The target is a MaoC-like domain-containing protein.

Target sequence: MAESGSAKRGTELKQGEQIEELRVTPDKYLPHRYAGASGDFNPIHIDPEFARSVGLPGSILHGLYVMALVSKASIDAAGGDPRSLRRLSVQFRGMSVPEQEIVVSGEVVEADGERAEVDLVAAQGENRVIRNARAELDTGAPD

Starting minibinder sequence: RSNEPIKVDGNTLTLNLERPEDRKFLLKMRLAAAEILSPEQVATFRKLREEVAGVPDPDPFFFF

A model of the two together, with the target as the first chain:
Amino acid sequence: MAESGSAKRGTELKQGEQIEELRVTPDKYLPHRYAGASGDFNPIHIDPEFARSVGLPGSILHGLYVMALVSKASIDAAGGDPRSLRRLSVQFRGMSVPEQEIVVSGEVVEADGERAEVDLVAAQGENRVIRNARAELDTGAPD
Amino acid sequence: RSNEPIKVDGNTLTLNLERPEDRKFLLKMRLAAAEILSPEQVATFRKLREEVAGVPDPDPFFFF
């Protein structure tokens, strides 16, 4: 008999696997909506002329918005329950802009059937906005 | 890596979600970005937010 059934683990996540990518293209006015919802009205996010005056390429996305995308990708990898996320660390490495696609990708670096750790990156093209994200997830026991 | 408030070390932000303050921060961040959440996730985050309603808000403006 084939032994395919013997591969049941505590989780679908296995060390070395790539997680499902999250792809989002924030529209021109997403930063204004996020500012209203978050309370972060720093003009670098909502006033392109001001942003350029301080050396930016125009309005930039909130770092916390991009971190929220990383959080969603990690939670979805654990099955979609927000309570699965135990720890999240992100390193902000670059600025990101509206109207360009953000891709969150990741790789499982450790999994034991009940917990997993995932390294994640958020990028716009070759710009690595977040490079060294690490999520610790509860993934549950096998059925 | 400590039980301190939300840890910022250079460009690194670390949330330890065993801490109520860090949960509150994540919940505010994720609900502010609710466009990316499923309806089930929104409901779950709102429920969790009520559990930490008495926890002081962290400063949302310490990032770039």

All structures and effects on binding described here were predicted by computation, not measured in a laboratory.

Swapping in L13Y left the binder with about the same predicted affinity. On the binder's second strand, L13 lay against target M67 and F92 and made a backbone hydrogen bond with target V90. Tyrosine gave up M67 but kept the other contacts, which apparently sufficed. The starting design remained the parent sequence.

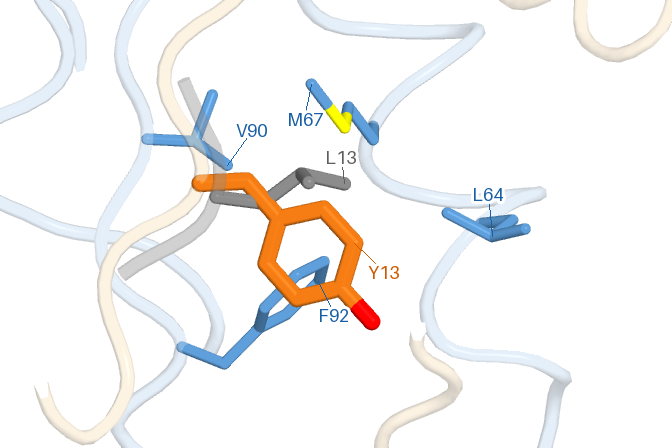
L13Y is shown with the old side chain in gray, the new one in orange, and target L64, M67, V90 and F92 in blue. These views use one predicted model apiece and draw its polar contacts as dashes; the text goes by what most predictions agree on, which may be fewer bonds.

The modelled grip of the E35L variant on the target loosened. E35, in the binder's first helix, had formed a salt bridge with target R33, and the variant could not be placed reliably. Leucine has no charge to offer an arginine, which probably explains the loss. Glutamate stayed.

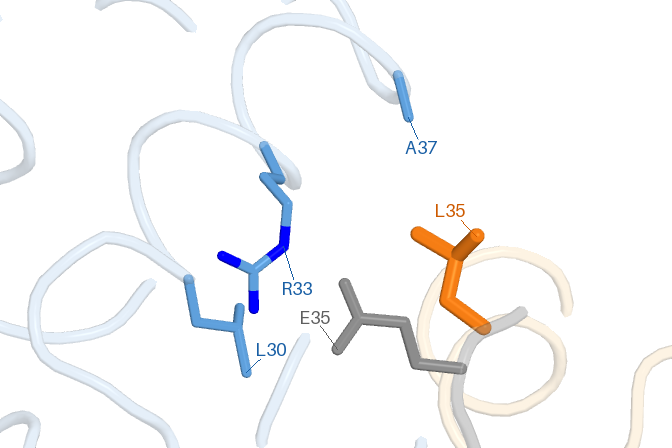
The E35L variant is laid onto the parent's pose beside target L30, R33 and A37.

The interaction made by the E18Y variant gained predicted strength over the parent sequence. This binder loop position traded a salt bridge with target R86 for packing against the same residue. An aromatic ring can rest along an arginine side chain, which may have helped in this background. E18Y was carried forward.

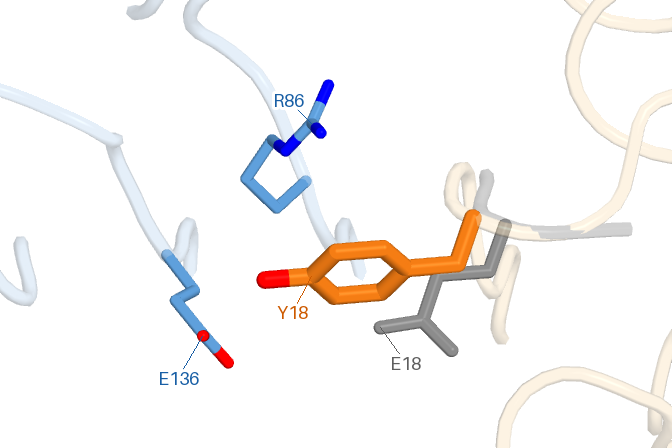
E18Y is shown with target R86 and E136.

The computed effect of Q41W on binding was strongly detrimental. Q41, in the binder's second helix, had only grazed target K72 and D76, yet tryptophan left the binder without a dependable pose. The large ring may have been hard to accommodate beside these charged residues. The mutation was dropped.

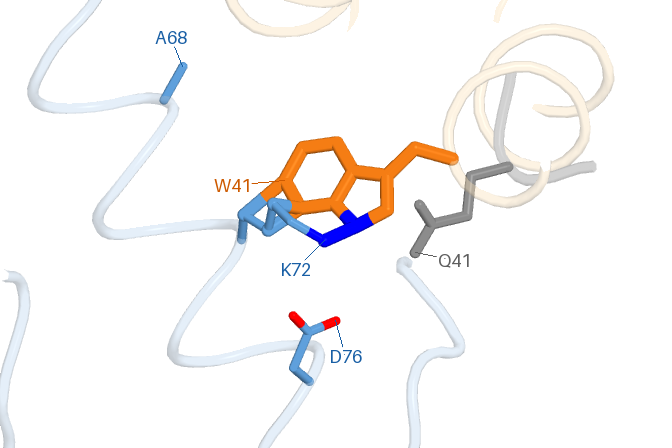
Q41W appears with target A68, K72 and D76.

With D22A included, the binder was predicted to outbind the parent sequence by a wide margin. Neither residue at this first-helix position touched the target consistently, although binder L17 gained contact with target R87. The contacts do not explain so large a gain; an indirect effect on the neighboring loop is possible. The parent sequence now carried E18Y/D22A.

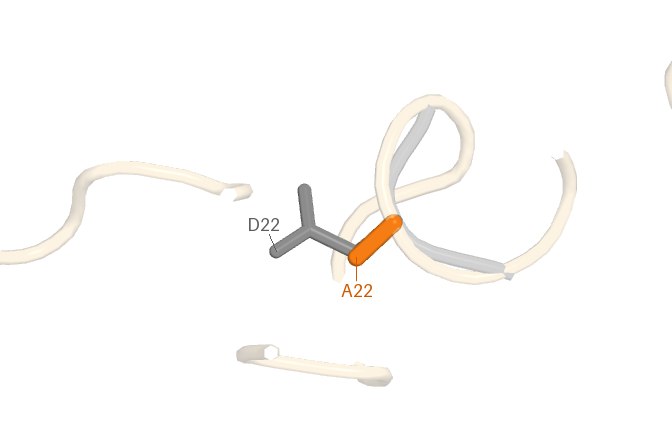
D22A is shown with no target residue close enough to draw.

My read of the prediction for L17P was a large loss in affinity. In the loop after the binder's second strand, L17 had touched target L85, R86 and R87 and hydrogen-bonded to the R86 backbone. Proline kept only packing against R86, and binder N16, R30 and I36 also lost contacts. Proline's missing amide hydrogen and constrained ring probably disrupted the backbone pairing, and leucine was retained.

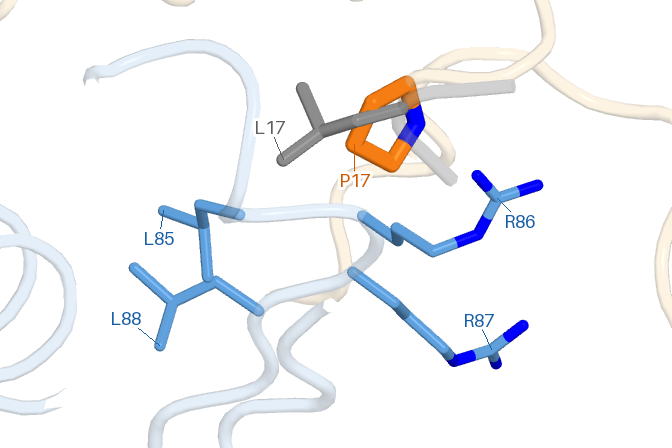
L17P is drawn alongside target L85, R86, R87 and L88.

Introducing L48M made for a weaker binder in the prediction. L48, in the binder's second helix, reached target P82 and R83, whereas methionine reached only R83. Binder Q41 gained contacts with target G80 and P82, and binder E51 formed a salt bridge with target R83, but these apparently did not compensate. The parent sequence was unchanged.

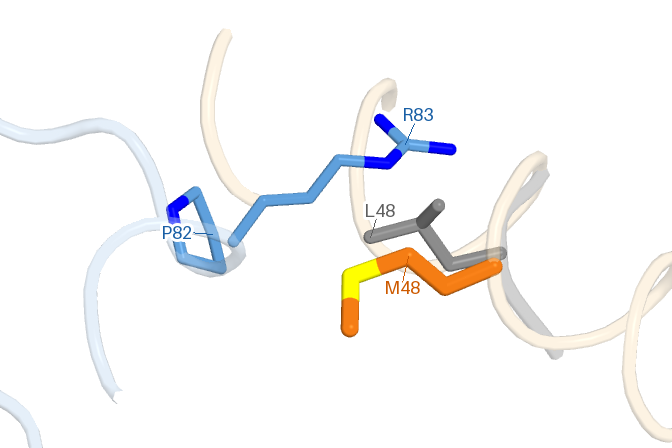
L48M is shown beside target P82 and R83.

The predicted grip of the Y18E variant neither tightened nor loosened. This reversion restored the binder loop's salt bridge with target R86, while contacts around target R87 shifted. With D22A present, tyrosine thus showed no clear advantage, suggesting that its earlier benefit depended on the surrounding sequence. The parent sequence kept Y18.

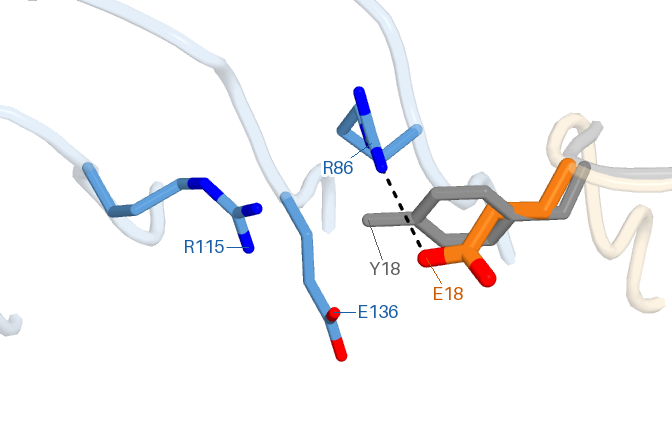
Y18E appears with target R86, R115 and E136.

The modelled interaction of the L13E variant lost much of its strength against the parent sequence. No reliable bound arrangement emerged to replace the one in which this strand position touched target M67 and F92. Since tyrosine had been tolerated, the likely problem was placing a charge against that hydrophobic patch. Leucine stayed.

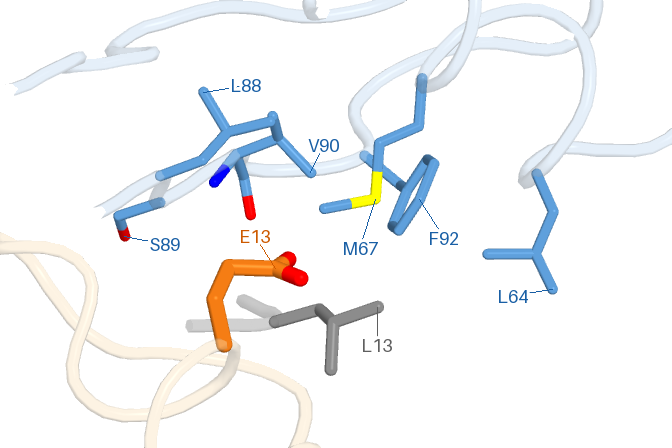
The L13E variant is laid onto the parent's pose near target M67, V90 and F92.

The effect of A33M on predicted binding was sharply unfavorable. A33, in the binder's first helix, sat against target Y34 and Y65. Methionine kept Y65 and reached target A68 and L69 but lost Y34, while binder A32 lost target S38 and binder Y18 lost target R86. The longer side chain probably displaced a closely seated helix, and it was not kept.

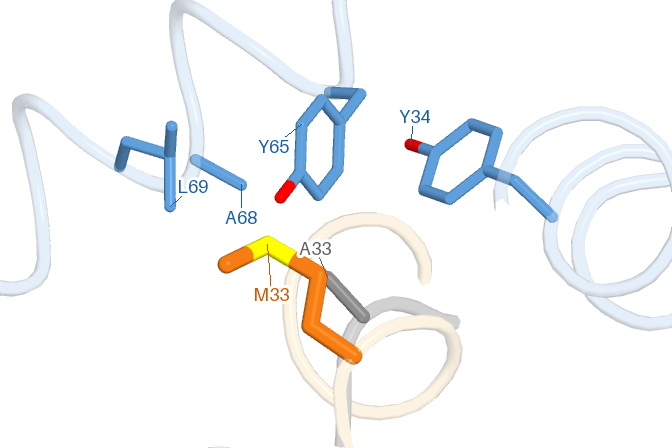
A33M is shown among target Y34, Y65, A68 and L69.

Carrying T14D, the binder was expected to fall far short of the parent sequence. T14, on the binder's second strand, had both rested against and hydrogen-bonded to target S89; the variant's placement was uncertain. Aspartate favors strands much less than threonine does, so it may have undermined the pairing with the target. Threonine was retained.

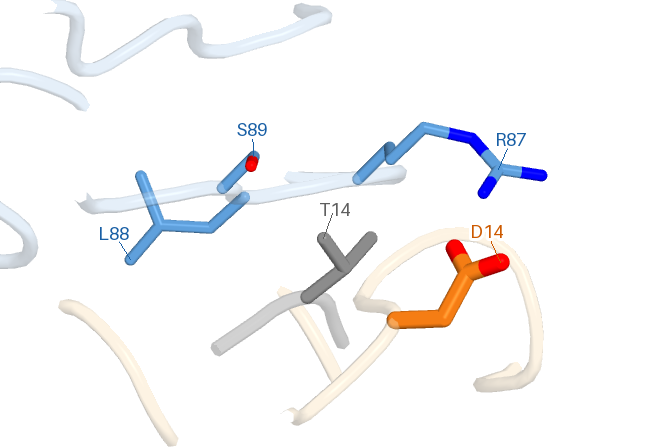
The T14D variant is overlaid on the parent's pose with target R87, L88 and S89.

For F45N, my read of the prediction was a gain in affinity. F45, in the binder's second helix, had leaned on target P82, which asparagine only brushed. Binder R30 exchanged its contacts with target A68, S71 and K72 for target I75, and binder F63 met target L64. The benefit may have come from this resettling, since asparagine itself added no contact. The parent sequence became E18Y/D22A/F45N.

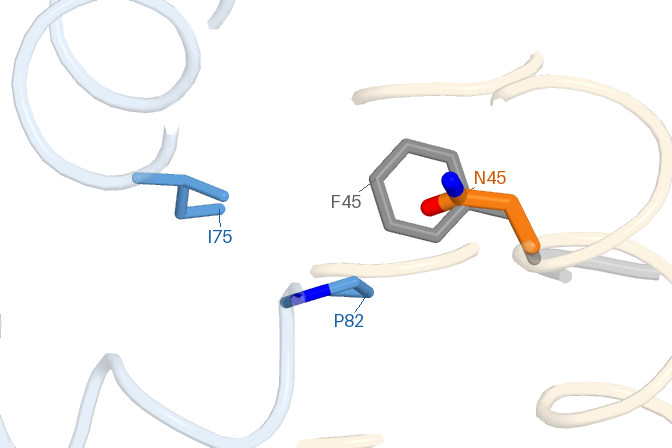
F45N is drawn with target I75 and P82.

Swapping L48M into this parent sequence left predicted binding about equal. This time methionine preserved the second helix's contacts with both target P82 and R83, and binder R1 picked up target R87. Together with the earlier result, this suggested that methionine was acceptable when it could still reach P82. Leucine remained in place.

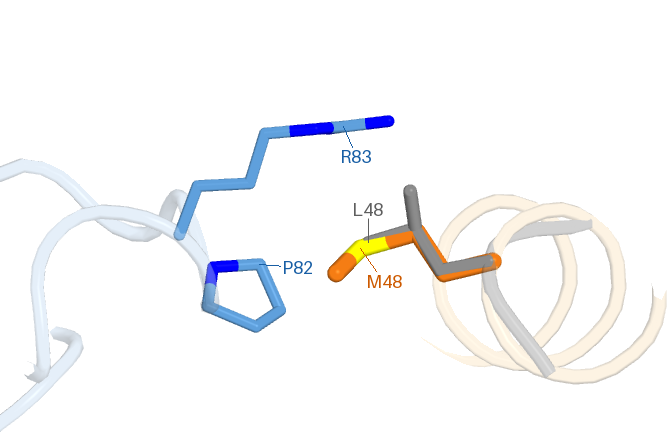
L48M is shown next to target P82 and R83.

The computed grip of the N11V variant loosened greatly. N11, in the loop before the binder's second strand, had hydrogen-bonded to the target F92 backbone through both its main chain and its side chain. Valine kept the main-chain bond and touched target Q91 and R93, but binder I36 and Q41 lost contacts around target K72. The missing side-chain bond may have helped align the whole binder. The mutation was dropped.

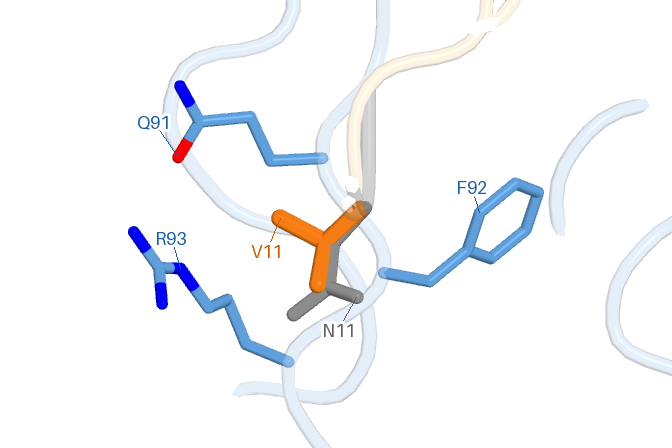
N11V appears beside target Q91, F92 and R93.

The interaction made by the M29Q variant roughly kept the predicted strength of the parent sequence. In the binder's first helix, M29 lay against target M67 and A68; glutamine touched target L64 and M67 and hydrogen-bonded to target Y34. Binder K28 and A33 gained contacts while binder L13 and L26 lost some, so the changes plausibly cancelled. Methionine stayed.

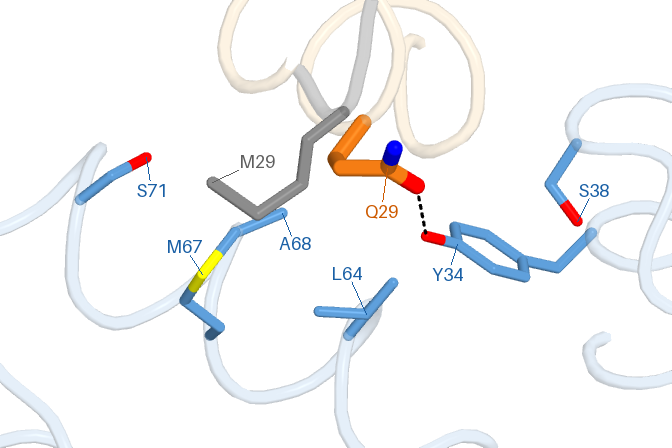
M29Q is shown with surrounding target residues, including Y34, L64, M67 and A68.

The modelled effect of F63V on binding was neutral. F63, in the binder's C-terminal tail, had touched target L64, and valine found no lasting partner. That contact therefore seemed to contribute little. The parent sequence was unchanged.

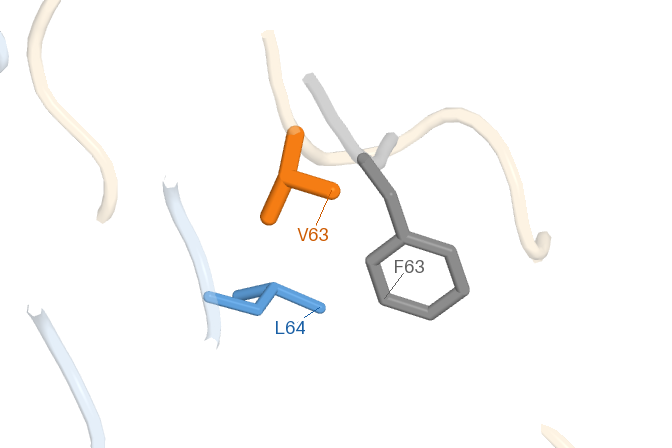
F63V is drawn with target L64.

With Q41R in place, the binder was predicted to underperform the parent sequence severely. In this background, second-helix Q41 hydrogen-bonded to target K72 and D76, while arginine held no consistent contact. Binder I36 shifted its packing, and binder E35 lost its salt bridge to target R33. Arginine's length, or its charge near target K72, may have unseated the helices. Glutamine was retained.

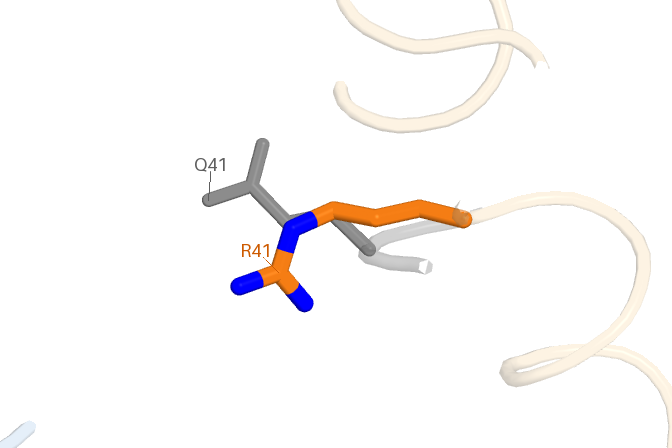
Q41R is shown with the parent binder laid onto the variant's pose and no target residue near enough to draw.

The best design overall was E18Y/D22A/F45N, which had a confidently modelled interface and was predicted to bind far better than the start.

Final sequence: RSNEPIKVDGNTLTLNLYRPEARKFLLKMRLAAAEILSPEQVATNRKLREEVAGVPDPDPFFFF

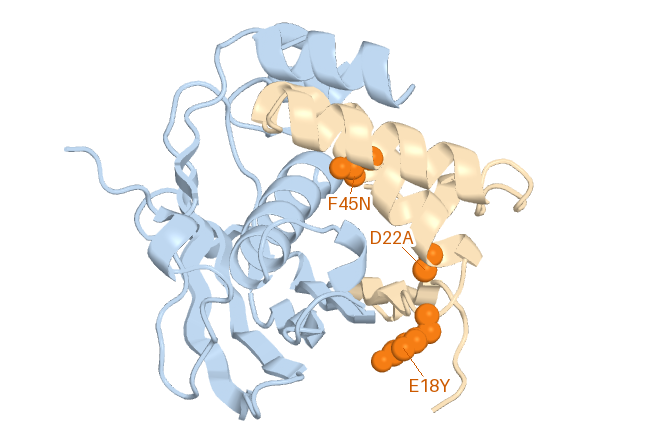
The whole final complex is shown with the target in pale blue, the binder in pale orange, and side chains that differ from the start as orange spheres.

The predictions favored a binder whose residues 11 to 17 paired, backbone to backbone, with the target strand from R86 to F92. Along that binder segment they favored asparagine's hydrogen bond at 11, leucine or tyrosine at 13, threonine at 14 and leucine at 17. In the binder's helices, they favored a small residue at 33 against target Y65, an acid at 35 for target R33, glutamine at 41 for target K72 and D76, and a hydrophobic side chain at 48 reaching both target P82 and R83.

Alanine at binder position 22 and asparagine at 45 improved predicted binding with little or no direct contact, while positions 18, 29 and 63 tolerated the alternatives tried in later backgrounds. The predictions argued against acids at binder positions 13 and 14, proline at 17, hydrophobic replacements at 11 and 35, and added bulk at 33 or 41.